Interviewer: The target is an acyl-CoA thioester hydrolase from Shewanella, possibly one domain of it: MADFTERYPDACSIKVTWGDMDALQHVNNVAYFRYFEDARIEFFNREFPLTEMYRQGLGPVISENHASYRRPVVYPDTLLVGISCSEIGDDRFTLHYEVFSTQQQCVTTTGSSVAVMFDFKQGKKTPLPTDLRAILQRL

The starting design is an 80-residue minibinder: GKRFRVDARFRAVDEDGVVREAREVLEGDEAVAAAEAMNALFRRFLLENPAVSFEFEVHLKGLYDDDIPPVIRFDDLRLQ

How does it sit on the target?

Designer: It has no clearly defined position, so none of its contacts can be trusted. All the structures and outcomes we discuss are computed, and none is measured in an assay.

Interviewer: The first step is L47T, in the binder's helix. What does the leucine touch?

Designer: Nothing we can identify. With threonine, the design is neither a better nor a poorer predicted binder, and it still has no settled position. The starting design remains the parent, the one we build on.

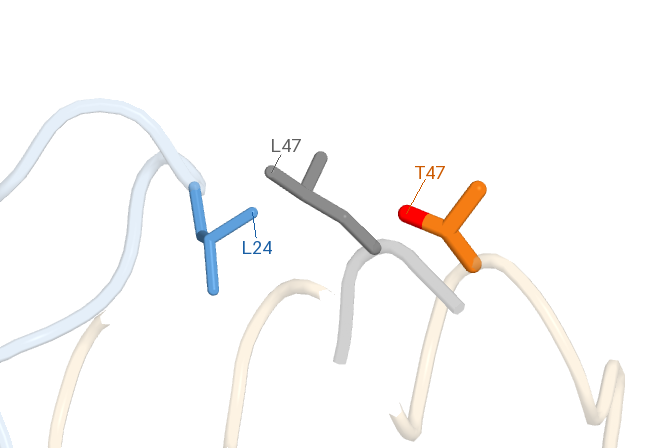
L47T near target L24, with the old side chain gray, the new one orange and target residues blue. Throughout, dashed lines are the polar contacts of just the one model drawn; only those that persist from model to model count as bonds in the text.

Interviewer: What about I72R, in a binder loop?

Designer: The isoleucine has no dependable partner either. This replacement gives a poorer predicted binder and is dropped. It swaps a hydrophobic side chain for a long, charged one, but no reliable contacts explain the loss.

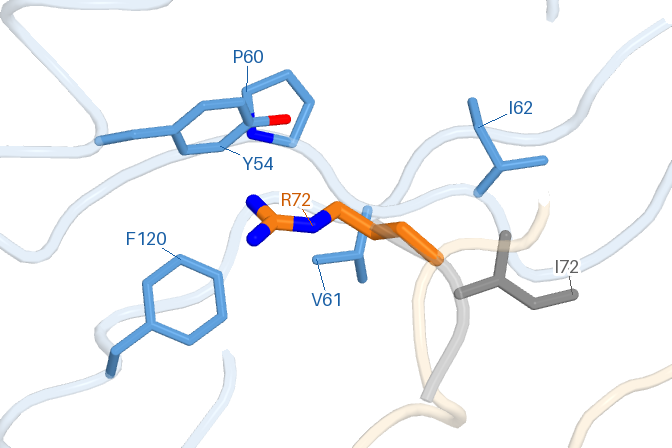
I72R with target Y54, P60, V61, I62 and F120.

Interviewer: Next come N39L, E55D, D66R and F74L together.

Designer: Binder N39 is in the helix, E55 in the third strand, and the other two in loops, all without known partners. The combination is a poorer predicted binder. Its placement stays uncertain, and no one replacement can be blamed.

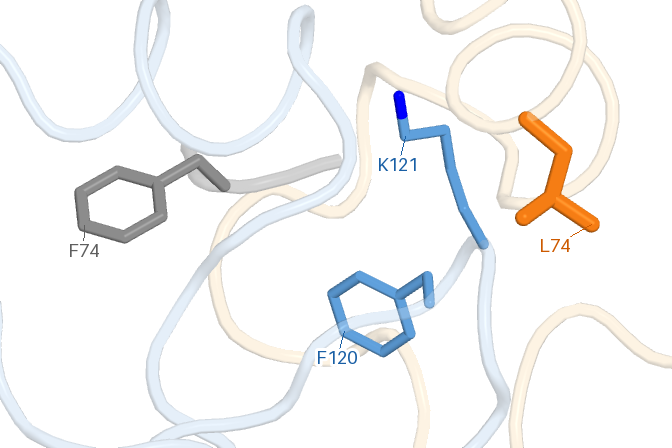
F74L with target F120 and K121, the old binder laid onto the new pose.

Interviewer: And R73V?

Designer: This loop arginine has no established contact. Valine makes the design a poorer predicted binder, still without a clear position to tell us why. The parent stays.

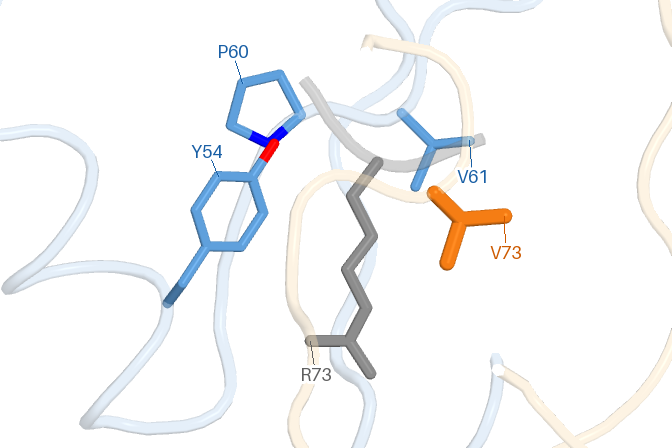
R73V with target Y54, P60 and V61.

Interviewer: What happens with G62A, in the third strand?

Designer: The glycine has no assignable partner. With alanine we get a better predicted binder, which becomes the parent. A defined pose appears: binder A62 rests against target S63, and their backbones form a hydrogen bond. The binder's third strand pairs with the target strand running from S63 to Y69. Glycine can make backbone bonds too, so alanine probably helps by limiting flexibility and adding a small packing surface.

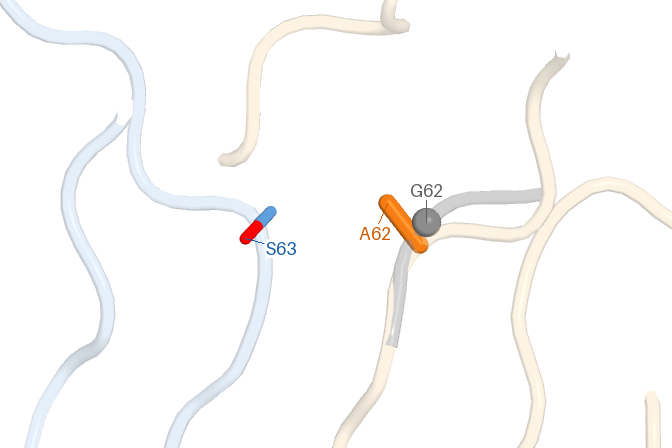
G62A beside target S63.

Interviewer: Then A62S, at the same position?

Designer: The alanine has that backbone bond and packing with target S63. Serine yields a poorer predicted binder, so alanine stays. The defined pose is lost. Perhaps the added hydroxyl is awkward to accommodate where the strands meet, while a plain methyl fits.

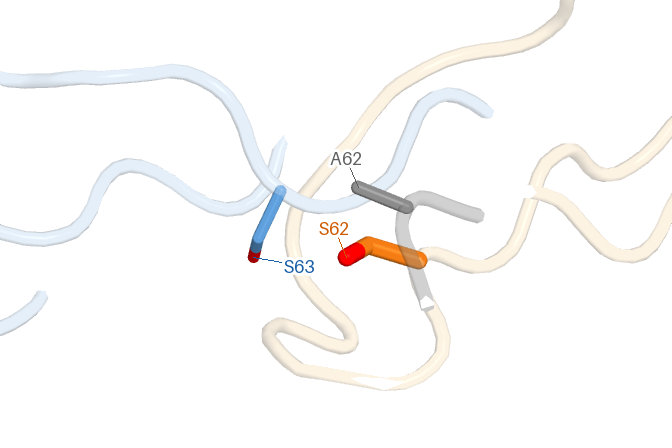
A62S beside target S63, the variant laid onto the earlier design's pose.

Interviewer: How about E55Y, E57Q, R78I and Q80E?

Designer: In the parent, binder E55 lies against target R70 and forms a salt bridge with it, and binder E57 touches target S68. The binder's R78 and Q80, near its end, have no lasting contact. This set is a poorer predicted binder and is discarded. Its position becomes unclear. Losing the salt bridge could contribute, though the replacements cannot be separated.

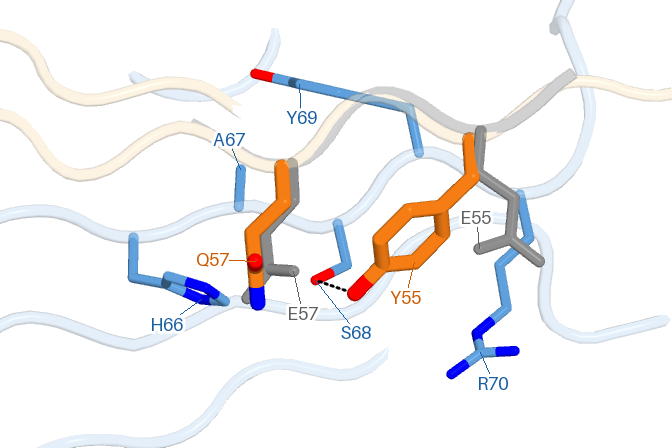
E55Y and E57Q with target H66, A67, S68, Y69 and R70.

Interviewer: The next step combines F56V, D66E, D67S and P69S.

Designer: Binder F56, in the third strand, presses against target N29 and Y69 and shares a backbone bond with the latter. In the binder's following loop, D66 forms a salt bridge with target K125, D67 grazes target G123 and K124, and P69 rests on target F118. The result is a much poorer predicted binder, with no dependable pose. Strand and loop contacts change at once, so the cause is open, and we keep the parent.

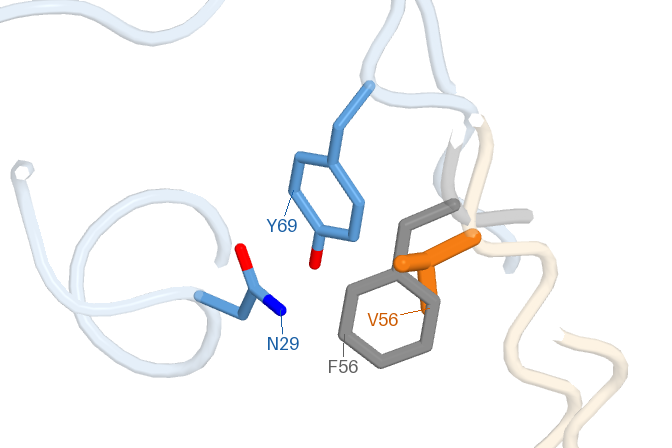
F56V with target N29 and Y69.

Interviewer: What about E55D, F56S, V58A and H59F?

Designer: All lie in the pairing strand. Binder E55 and F56 have the contacts just described. Binder V58 packs against target F33 and Y69 and bonds to the backbone of target A67, while binder H59 touches and hydrogen-bonds to target H66. Together they make a far poorer predicted binder, which is set aside. The pose dissolves. A shorter acid, less hydrophobic packing or a missing polar bond might be responsible, but this does not judge any one replacement.

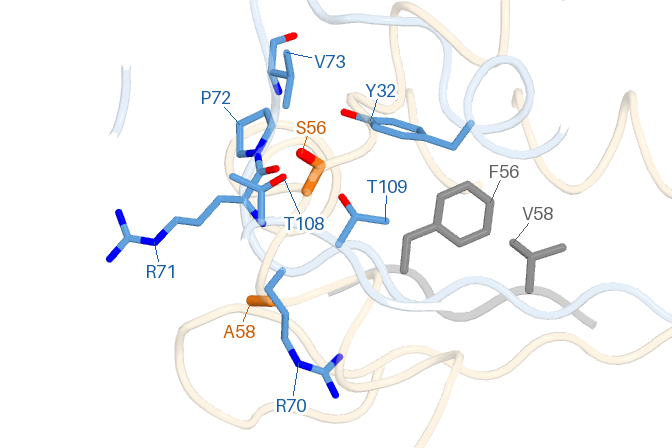
F56S and V58A with target Y32, R70, R71, P72, V73, T108 and T109, the variant laid onto the earlier design's pose.

Interviewer: And F54L, E57G, L60I and R78N?

Designer: Binder F54 rests on target P72, binder E57 on target S68, and binder L60 shares a backbone bond with target N65. Binder R78 has no steady partner. Again we get a poorer predicted binder without a clear position, so the parent stands. Glycine in mid-strand may loosen the pairing, though its effect is not isolated.

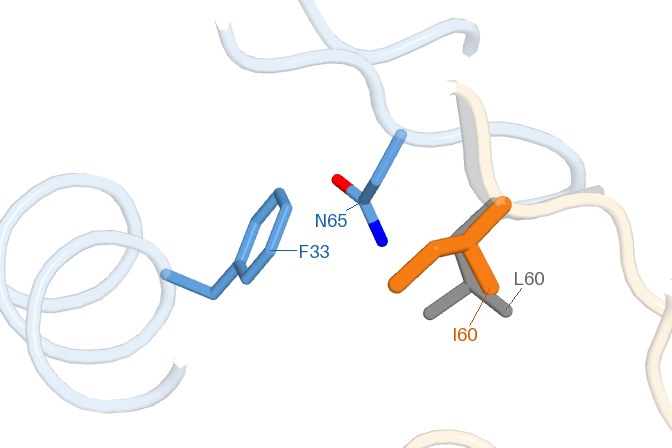
L60I with target F33 and N65.

Interviewer: What does F56S do alone?

Designer: It removes the ring lying against target N29 and Y69. The design is a far better predicted binder and becomes the parent. Binder S56 keeps the backbone bond to target Y69 and gains a hydrogen bond to target N29. The helix gains contacts too: binder N39 bonds to target N28, and binder L46 and L47 settle on target L24. A small polar side chain probably suits the neighboring asparagine and leaves room for the helix to approach. The earlier set containing this serine presumably suffers from its other replacements, or from their combination with it.

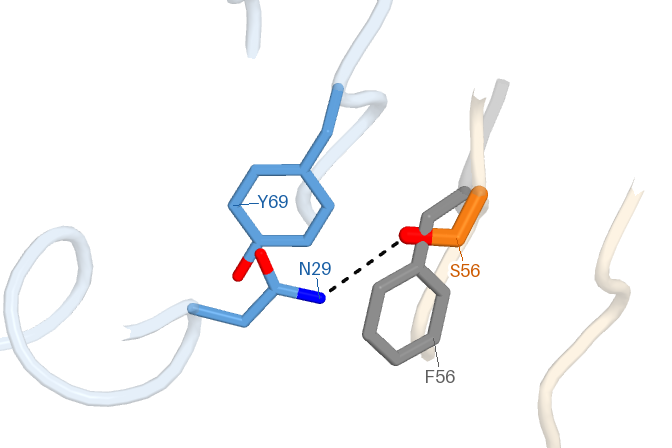
F56S with target N29 and Y69.

Interviewer: Next is D75N, in the binder's terminal loop.

Designer: The aspartate makes a hydrogen bond involving backbone with target E37, but also puts two negative charges close together. Asparagine leaves an equally good predicted binder, and is not adopted. It keeps the bond, removes the like-charge pairing and touches target R34. That repulsion apparently costs little in this parent.

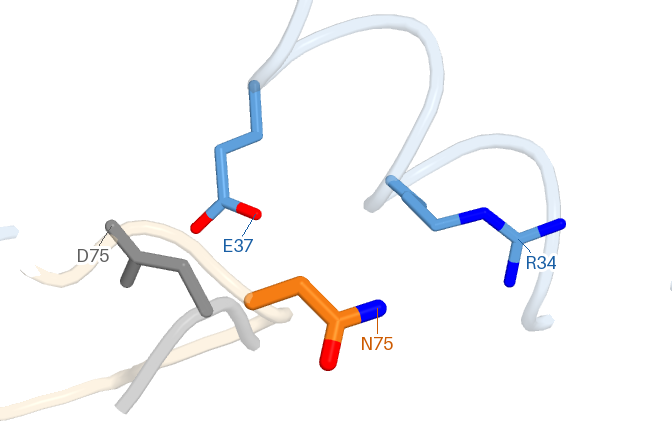
D75N with target R34 and E37.

Interviewer: And the same replacement in the other loop, D67N?

Designer: Binder D67 only brushes target F118 and G123. As a predicted binder, the variant is level with the parent, which stays. The asparagine just skims target G123, so charge probably matters little at this edge.

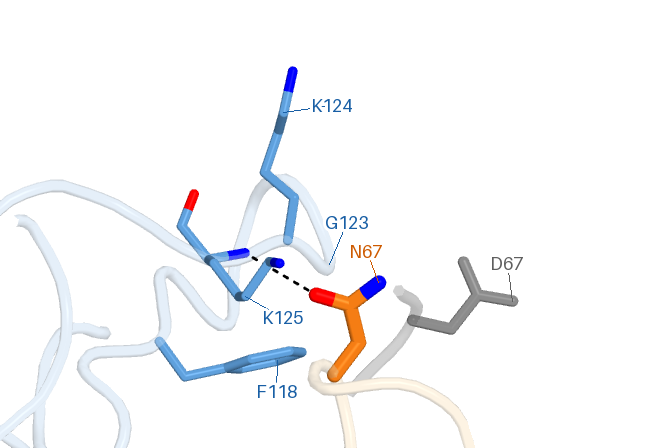
D67N with target F118, G123, K124 and K125, the old binder laid onto the new pose.

Interviewer: What if R43Q and H59T accompany D67N and D75N?

Designer: Binder R43, in the helix, forms a salt bridge with target D22 and lies against target L24. Binder H59 rests on target H66, and the two aspartates sit as before. This is a better predicted binder, and all four replacements carry forward.

Binder Q43 hydrogen-bonds to target D22 and packs against both it and L24. Binder T59 touches target E64 and hydrogen-bonds to target H66. Binder N75 keeps its backbone-mediated bond and adds hydrogen bonds to target E37 and D38, while binder N67 stays peripheral. Neutral polar groups seem to suit these surroundings, and threonine favors strands. Neither asparagine helps alone, which points toward Q43, T59 or a joint effect, without settling which.

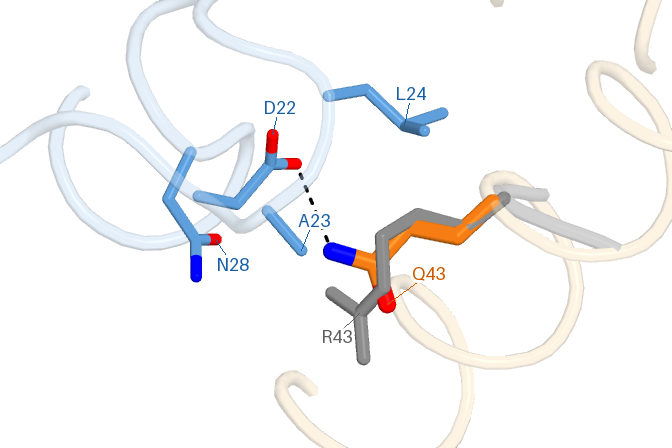
R43Q with target D22, A23, L24 and N28.

Interviewer: How does Y64G fare?

Designer: This binder loop tyrosine has no persistent target contact. The variant is about as good a predicted binder, so the parent is retained. Glycine makes no steady contact either, suggesting that the interface does not need the ring.

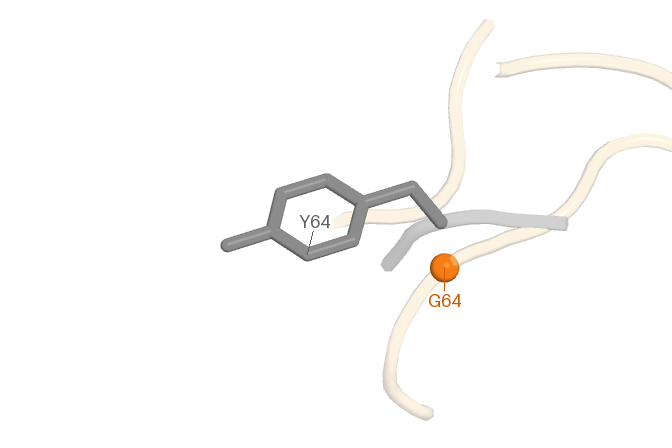
Y64G, with no target residue close enough to be drawn.

Interviewer: And D7E, in the first strand?

Designer: Binder D7 has no regular partner on the target. Glutamate makes neither a better nor a poorer predicted binder and is not kept. It preserves the charge and stays out of contact. Elsewhere, binder N75 comes to touch target R34, with no evident benefit.

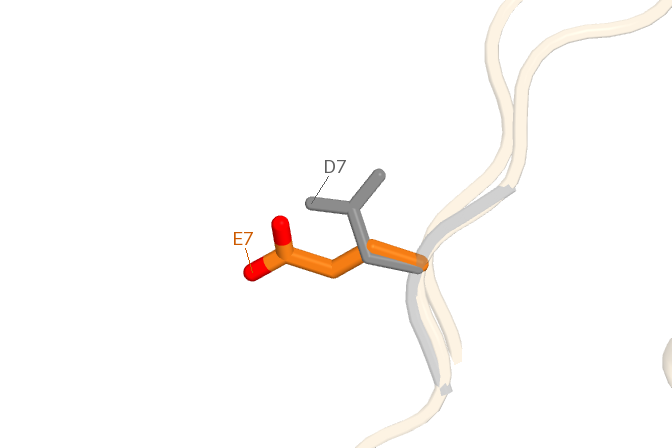
D7E, with no target residue near enough to appear.

Interviewer: Which design comes out best overall?

Designer: The one carrying R43Q, F56S, H59T, G62A, D67N and D75N. It is a far better predicted binder than the start, with a confidently modelled interface.

Its sequence is: GKRFRVDARFRAVDEDGVVREAREVLEGDEAVAAAEAMNALFQRFLLENPAVSFESEVTLKALYDDNIPPVIRFNDLRLQ

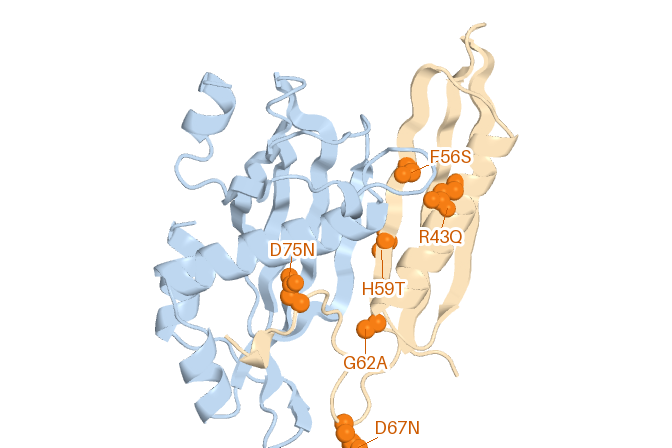
The final complex, with the target pale blue, the binder pale orange and side chains that differ from the start as orange spheres.

Interviewer: So what does this target want from a binder?

Designer: The predictions favor strand pairing, with binder positions 56, 58, 60 and 62 bonded to the backbones of target Y69, A67, N65 and S63. The clearest preferences are a small polar serine at binder 56, facing target N29, and alanine at binder 62.

Other preferences are inferred from contacts. Hydrophobic binder V58, L60 and F74 cover target F33, binder F54 rests on target H26 and P72, and acidic binder E55 meets target R70. The binder's helix offers L46 and L47 to target L24, with polar E36, N39 and Q43 toward target N28 and D22. In the binder's loops, I72 pairs with the backbone of target I62, and N75 bonds to target E37 and D38.

The predictions argue against phenylalanine at binder 56 and glycine or serine at 62. They also discourage stripping several packing or polar contacts from the pairing strand at once.